The target is a putative toxin-antitoxin system toxin component of the PIN family, from Sphaerochaeta.

Target sequence: MRRLFVVIDTNVLVSAMIKYDSNPGQVIEFAFKGEFIPVLNEQIVSEYKEVLARPKFKLTEELISFIIDGIVDKAVMIEAEEIKIDMPDPKDVVFYAVTMEAKKLTDTYLVTGNLKHFPSRSFIVTPKQLLEVLSLRR

Starting nanobody, numbered sequentially along the chain: QVQLQESGGGLVQPGGSLRLSCAASGSTFGLFFMGWYRQAPGKQRELVAAIFLESMILYADSVKGRFTISRDNAKNTVYLQMNSLKPEDTAVYYCTAGHVALGEYYWGQGTQVTVSS

A model of the two together, with the target as the first chain:
């Protein structure tokens, strides 16, 4: 079990839907191929569902459930205690907290399309940077 | 503005195989979702298989192990390999695709598959 853990910020999933042939799209693809192990908790799953259910996407409930179940099937569920940290968007705290808890177990990255929303850390990366990390470990 | 054209349908004996193809043309960049639905006479249209990206695949329980969906993004084409066909698989098969971020979904005209006993 030496696979990398990755916490995926919701904006990476959204970006994959906007531009399929993109670094965010490739990150999502690698999750489903088993190139890394996604790390989730219930709050993150709930946020994914909420975003996919946005009326503009016109996804049926069946397809939303399929996407979510597919991600969850590949993932490890890790609950984390709330971390007291100032972030530009309070909703981002859960991604950081779950990342910090997962790091107690093994190498863990947080992948986000918006680094400005998080503290500057070597394990908080863009989709492009994550793909570079994965290529070096193979 | 995506047009979908199915091909590969036909008449086949039980236990036989068919391969459906669906070519997408027009504004095909960024098709996150492609898939196959089918509609038998007197029944509602039902999902057969869906593919998101290249590797996130869903099958209806009734076709698991017999049908395989794949896509070739260079050709903007989705395929459905149908093996071990049964009379219950008789239906019009419809290709579908979606620009999910835009909420735009497209449908082909359908191709008939008939499995005669």
């Amino acid at each position: 079990m030496r696979r990398l853990f990755v916490v995926i910020d919701t904006n990476v999933l959204v970006s994959a839907m906007i531009k399929y042939d993109s670094n965010p799209g490739q990150v999502i693809e690698f999750a489903f191929k088993g190139e890394f192990i996604p790390v989730l908790n219930e709050q993150i799953v709930s946020e994914y569902k909420e975003v996919l259910a946005r009326p503009k996407f016109k996804l049926t409930e069946e397809l939303i459930s399929f996407i979510i179940d597919g991600i969850v099937d590949k993932a490890v569920m890790i609950e984390a205690e709330e971390i007291k940290i100032d972030m530009p968007d309070p909703k981002d705290v859960v991604f950081y907290a779950v990342t910090m808890e997962a790091k107690k177990l093994t190498d863990t990255y947080l992948v986000t399309g918006n680094l400005k929303h998080f503290p500057s850390r070597s394990f908080i990366v863009t989709p492009k940077q994550l793909l570079e990390v994965l290529s070096l470990r193979r | 503005q995506v047009q979908l054209q199915e091909s590969g349908g036909g008449l086949v004996q039980p236990g036989g195989s068919l391969r459906l193809s669906c070519a997408a043309s027009g504004s095909t960049f960024g098709l996150f979702f492609m898939g196959w639905y089918r509609q038998a006479p007197g029944k509602q249209r039902e999902l057969v298989a869906a593919i998101f990206l290249e590797s996130m695949i869903l099958y209806a329980d009734s076709v698991k192990g017999r049908f395989t969906i794949s896509r070739d993004n260079a050709k903007n084409t989705v395929y459905l390999q149908m093996n071990s066909l049964k009379p219950e698989d008789t239906a019009v098969y419809y290709c579908t695709a979606g620009h999910v971020a835009l909420g735009e979904y497209y449908w082909g005209q359908g191709t008939q598959v008939t499995v005669s006993s």

The structures and binding effects described here are plausible, but all are computed predictions rather than measurements.

The first variant is Gly30→Ile/Glu54→Phe. Binder Gly30, in CDR1, grazes target Tyr20, while Glu54, in CDR2, makes a backbone hydrogen bond to target Glu29 despite their like charges. If you make these substitutions, predicted binding goes down sharply. The model finds no reliable pose, so there are no new contacts to read. Removing the charge repulsion may not compensate for adding two bulky side chains. The starting design stays the running best.

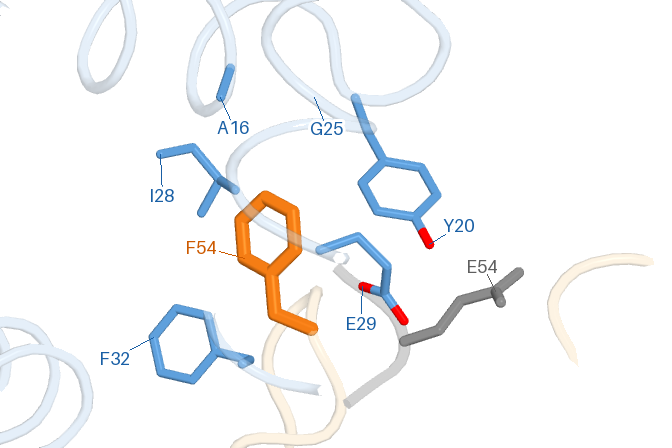
Binder Glu54→Phe near target Tyr20, Ile28 and Glu29, with the old side chain gray, the new one orange and target residues blue. Throughout, dashed lines are the polar contacts of just the one model drawn; the discussion ignores those that don't recur across predictions.

Phe33→Tyr/Val100→Ala alters two nonpolar contacts: CDR1 Phe33 rests on target Leu63, and CDR3 Val100 on target Leu59. Once the pair is introduced, the modelled interaction weakens greatly, and the binder has no dependable placement. A hydroxyl beside one leucine and a shorter side chain beside the other could each spoil hydrophobic packing.

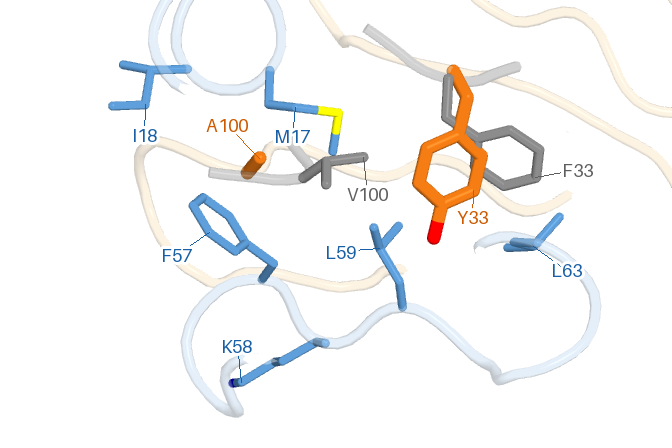
Binder Phe33→Tyr and Val100→Ala with target Phe57, Leu59 and Leu63.

Phe33→Trp/Ile57→Val enlarges the ring against target Leu63 and trims a CDR2 residue that has no steady target contact. All told, this variant is predicted to bind more weakly. Trp33 still meets Leu63, and packing appears elsewhere on target Phe32, Ile67 and Gly70. However, binder Val100 leaves target Leu59, and binder Asn73 and Gly103 lose their hydrogen bonds to target Tyr20 and Lys56. The larger ring may shift how the binder sits.

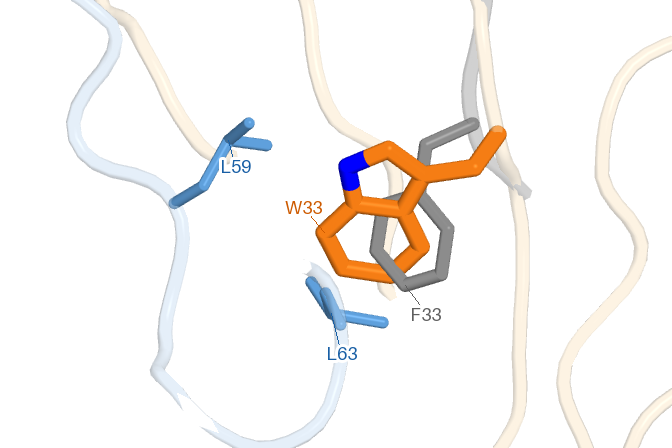
Binder Phe33→Trp beside target Leu59 and Leu63.

Next is Ser55→Arg/Tyr105→Pro. CDR2 Ser55 hydrogen-bonds to target Glu29 through both backbone and side chain and touches target Lys33. CDR3 Tyr105 bonds to the backbone of target Phe57 and lies against target Lys58. The prediction for the binder: this pair makes it bind far worse. No credible pose emerges. Arginine could complement Glu29 in charge but probably cannot copy serine's short hydrogen bond, and proline lacks tyrosine's aromatic ring and hydroxyl.

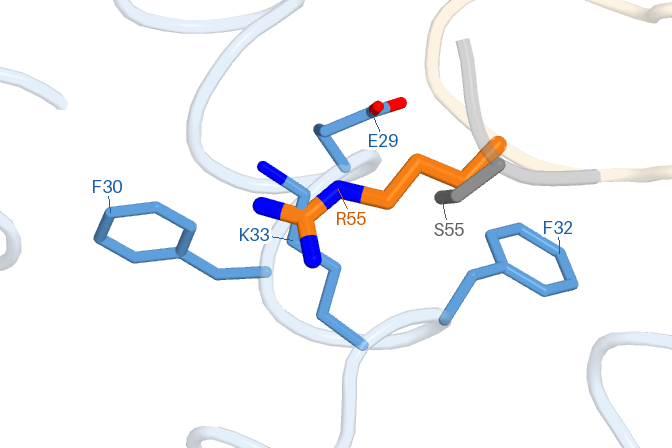
Binder Ser55→Arg, laid onto the earlier design's pose, near target Glu29, Phe32 and Lys33.

Ile57→Tyr/Ala101→Phe puts rings in place of binder Ile57, which lacks a steady partner, and CDR3 Ala101, which sits against target Ile18. Of the two, the running best and this variant, the better predicted binder is the running best, by a wide margin. The variant's placement is uncertain. The space beside Ile18 may fit a methyl group but not a ring, though the tyrosine could also be responsible.

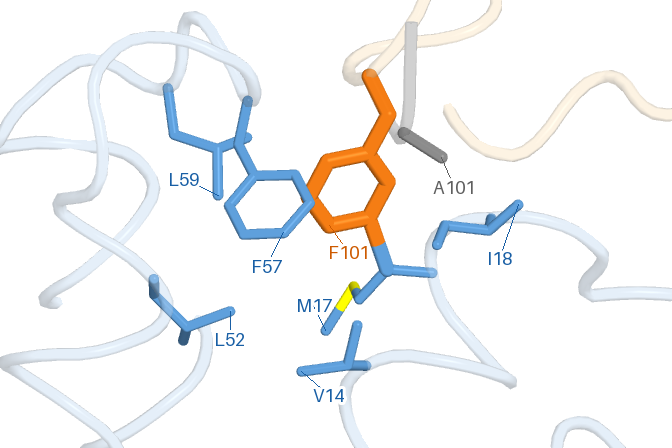
Binder Ala101→Phe among target Met17, Ile18, Phe57 and Leu59.

Gly30→Val/Ser55→Arg replaces the glycine near target Tyr20 and the serine bonded to target Glu29. Carrying both, the binder is expected to bind much worse than the running best. It has no trustworthy pose. Arg55 now appears in two heavy losses, which casts suspicion on it without isolating its effect.

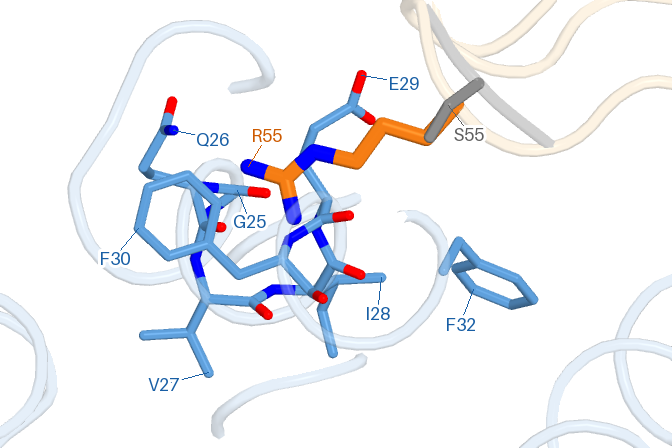
Binder Ser55→Arg, overlaid on the earlier design's pose, with target Ile28, Glu29 and Phe32.

Phe52→Tyr/Tyr105→Phe adds a hydroxyl to the CDR2 ring lying on target Leu63 and Ile67, and removes one from the residue bonded to the backbone of target Phe57. If you make this exchange, computed binding drops steeply. The model cannot settle on a complex. Both changes look conservative, but one likely pushes a polar group into a hydrophobic patch and the other deletes a hydrogen-bond donor.

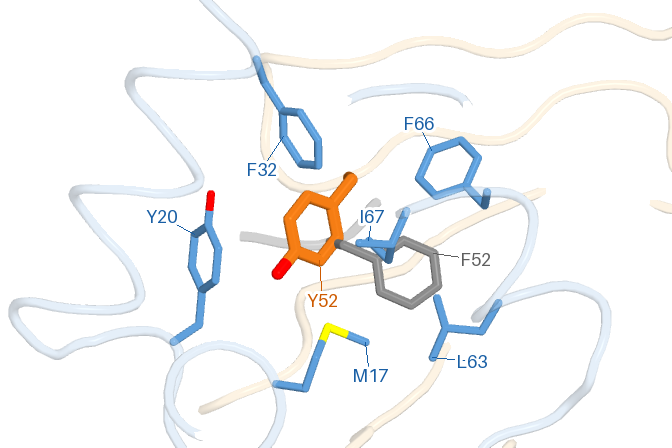
Binder Phe52→Tyr with target Met17, Leu63, Phe66 and Ile67.

Ser55→Thr/Val100→Pro changes the binder's partners for target Glu29 and Leu59. Once these substitutions are in, the predicted interaction weakens severely, leaving no reliable geometry to inspect. Threonine keeps a hydroxyl, but its extra methyl may crowd the site, while proline may bend CDR3 out of shape.

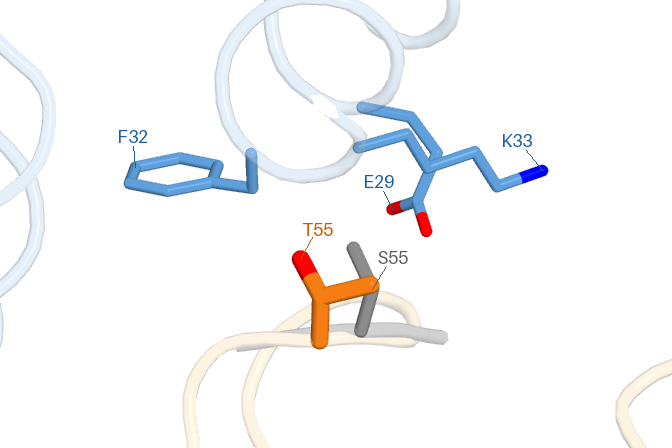
Binder Ser55→Thr beside target Glu29, Phe32 and Lys33.

Phe52→Leu/Leu102→Phe removes the ring on target Leu63 and Ile67 and adds one where CDR3 only brushes target Lys56. All told, the variant binds more weakly in the model. Leu52 keeps Ile67 and trades Leu63 for target Phe66, while Phe102 remains marginal. New packing elsewhere, on target Phe32, Glu62 and Ile67, does not make up the difference. Leucine plausibly fills this patch less well than a flat ring.

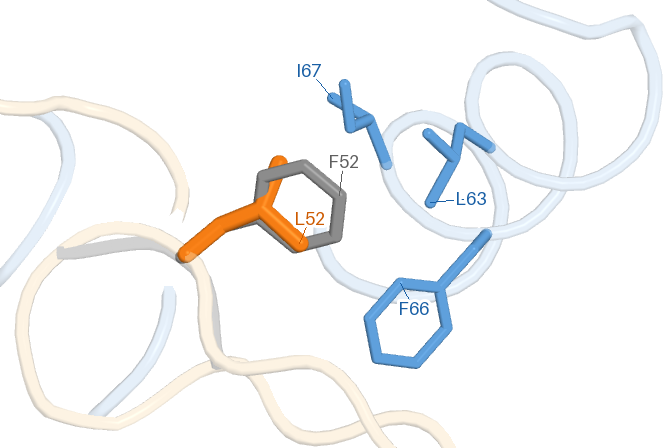
Binder Phe52→Leu against target Leu63, Phe66 and Ile67.

Phe52→Ile/Gly103→Glu replaces the same ring along with a CDR3 glycine whose backbone hydrogen-bonds to that of target Lys56. The prediction for the binder: these substitutions make it bind much worse. No convincing pose remains. Branched isoleucine may fit poorly on the target helix, and glutamate, although opposite in charge to Lys56, may restrict a turn that glycine allows.

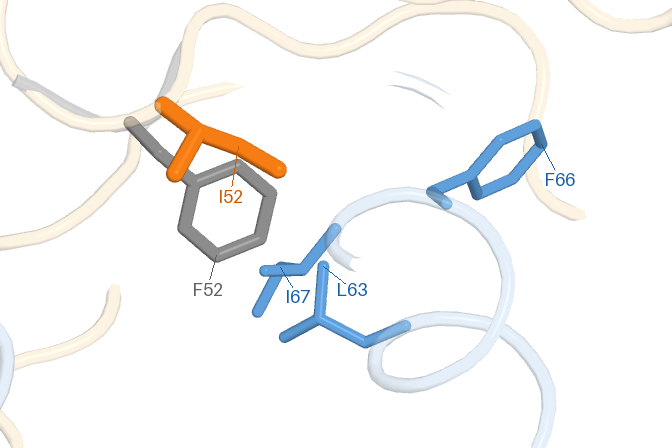
Binder Phe52→Ile with target Leu63, Phe66 and Ile67.

Gly30→Leu/Gly103→Lys gives side chains to the glycines next to target Tyr20 and Lys56. Between the running best and this variant, the prediction strongly favors the running best. The variant cannot be placed with confidence. Both charges at binder position 103 now accompany large losses, suggesting a need for smallness or flexibility, although neither is tested alone.

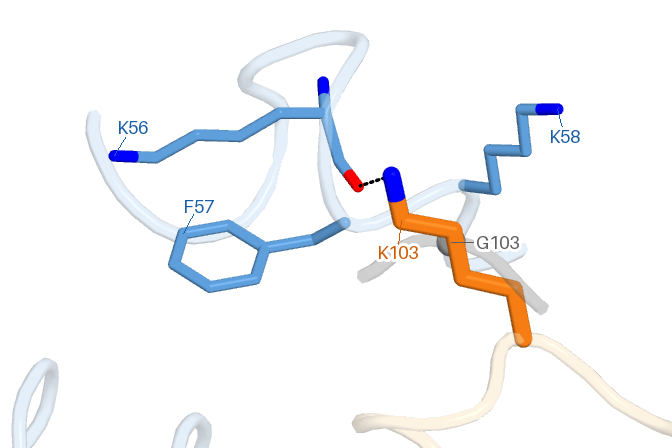
Binder Gly103→Lys near target Lys56, Phe57 and Lys58.

Phe32→Leu/Leu53→Gly shrinks two binder residues. CDR1 Phe32 contacts target Ala16 and Met17, and CDR2 Leu53 contacts target Tyr20, Ile28 and Glu29. Carrying this pair, the binder is predicted to bind better than the running best. Leu32 keeps only Met17, Gly53 hardly reaches the target, and binder Asn73 loses its hydrogen bond to Tyr20. Meanwhile, binder Phe52 gains target Met17 and binder Leu58 gains target Ile67. Less bulk may let neighboring residues seat more closely. This variant becomes the running best.

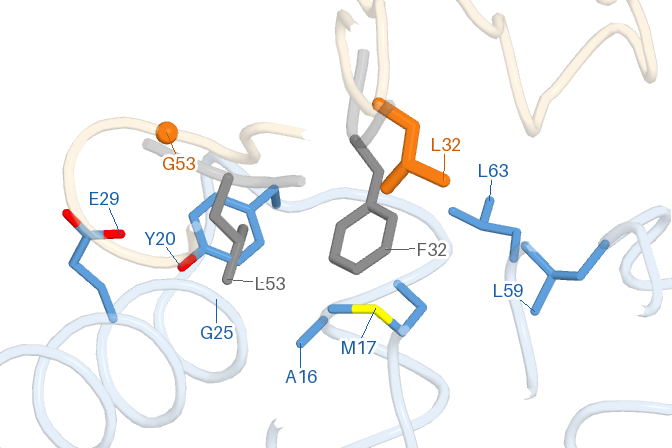
Binder Phe32→Leu and Leu53→Gly with target Ala16, Met17, Tyr20 and Glu29.

Leu32→Val/Met56→Leu shortens the residue on target Met17 and replaces the CDR2 methionine lying on target Phe32 and Ile67. If you make both substitutions, predicted binding goes up. Val32 now meets target Tyr20, and Leu56 meets target Phe32, Phe66 and Gly70. Binder Ala50 and Phe52 gain Phe66, and Phe52 also reaches target Phe32. Framework Leu47 loses a backbone hydrogen bond to target Glu62 and its packing on target Leu63 and Phe66. A tighter hydrophobic cluster around CDR2 may explain the gain. Both substitutions carry forward.

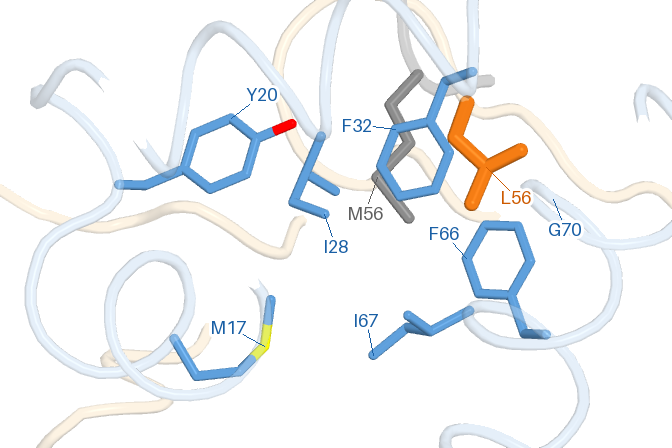
Binder Met56→Leu among target Phe32, Phe66, Ile67 and Gly70.

Ile57→Thr/Val100→Ser makes two binder positions polar. Ile57 skims target Phe66, and Val100 now rests on target Phe57 and Leu59. Once the pair is introduced, the computed interaction weakens. Thr57 stays peripheral, while Ser100 makes only glancing contact with target Met17, Lys56 and Phe57. Lost nonpolar packing at position 100 is the likelier cause, and the running best is kept.

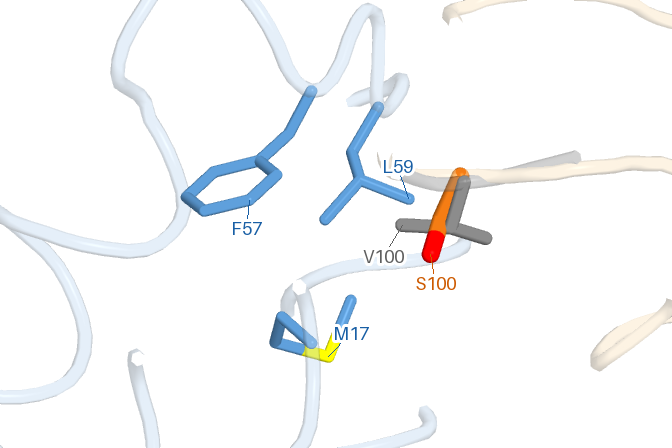
Binder Val100→Ser near target Met17, Phe57 and Leu59.

Leu58→Lys/Leu102→Gly changes a CDR2 leucine on target Phe66 and the CDR3 leucine that grazes target Lys56. All told, this variant is predicted to bind about the same. Binder Lys58 keeps Phe66, and binder Phe33 and Phe52 gain target Phe66 and Leu63, respectively. Gly102 and Ala101 form backbone hydrogen bonds with target Phe57 and Met17. However, Val100 loses target Phe57 and Leu59, and Leu47 loses target Glu62. The gains and losses may cancel, and the running best is unchanged.

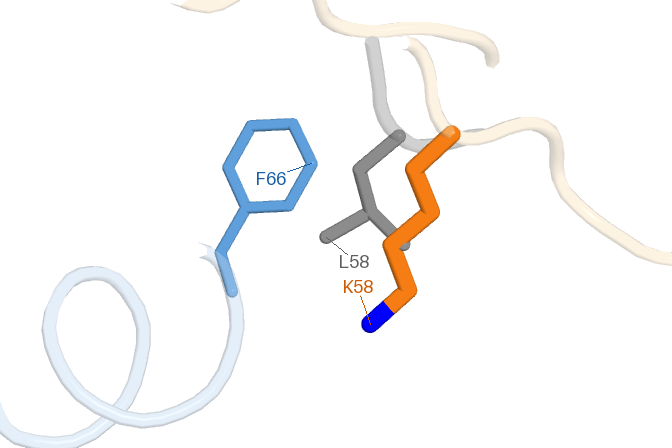
Binder Leu58→Lys beside target Phe66.

Ile57→Thr/Leu58→Lys combines substitutions at adjacent binder residues, the first skimming target Phe66 and the second packed against it. The prediction for the binder: together they make it bind better. Thr57 still only skims the ring, and binder Lys58 still lies on it, presumably through its hydrocarbon stem. These contacts do not explain the gain. The variant becomes the running best.

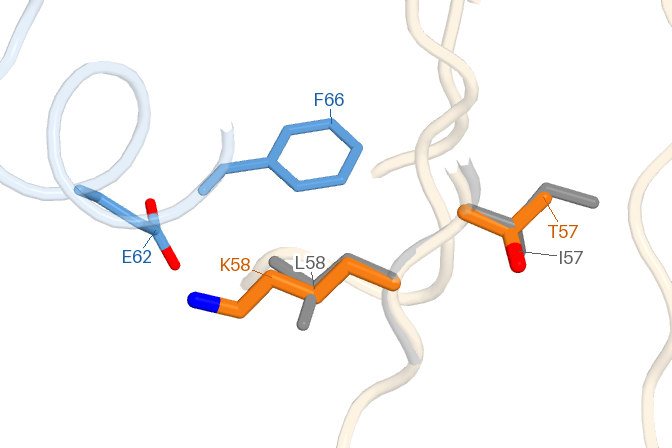
Binder Ile57→Thr and Leu58→Lys with target Glu62 and Phe66.

The overall best carries Phe32→Val/Leu53→Gly/Met56→Leu/Ile57→Thr/Leu58→Lys. It is predicted to bind far better than the start, with a confidently modelled interface.

Final sequence: QVQLQESGGGLVQPGGSLRLSCAASGSTFGLVFMGWYRQAPGKQRELVAAIFGESLTKYADSVKGRFTISRDNAKNTVYLQMNSLKPEDTAVYYCTAGHVALGEYYWGQGTQVTVSS

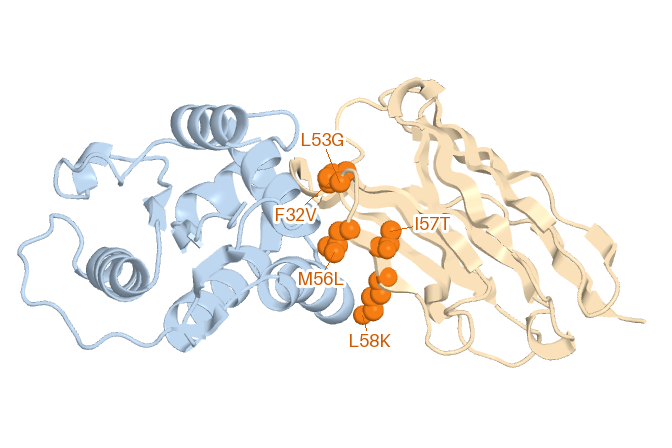
The final complex, with the target pale blue, the binder pale orange and side chains that differ from the start as orange spheres.

Against this target, the predictions favor a hydrophobic center built on CDR2. Binder Phe52 spans target Met17, Tyr20, Phe32, Phe66 and Ile67, supported by binder Ala50 and Leu56, while binder Phe33 covers target Leu63. Smaller residues at binder positions 32 and 53 suit this arrangement, as does the polar pair Thr57 and Lys58. Binder Glu54 and Ser55 hydrogen-bond to target Glu29, and Glu54 forms a salt bridge with target Lys33. In CDR3, the favored residues are nonpolar Val100 on target Phe57 and Leu59, small Ala101 on target Ile18, and Tyr105 with its hydroxyl on the backbone of target Phe57.

The predictions disfavor variants that replace binder Phe33, Phe52, Glu54, Val100 or Tyr105, enlarge Ser55 or Ala101, or add side chains at Gly30 or Gly103. Because every substitution is tested with a partner, these preferences for single positions remain inferences.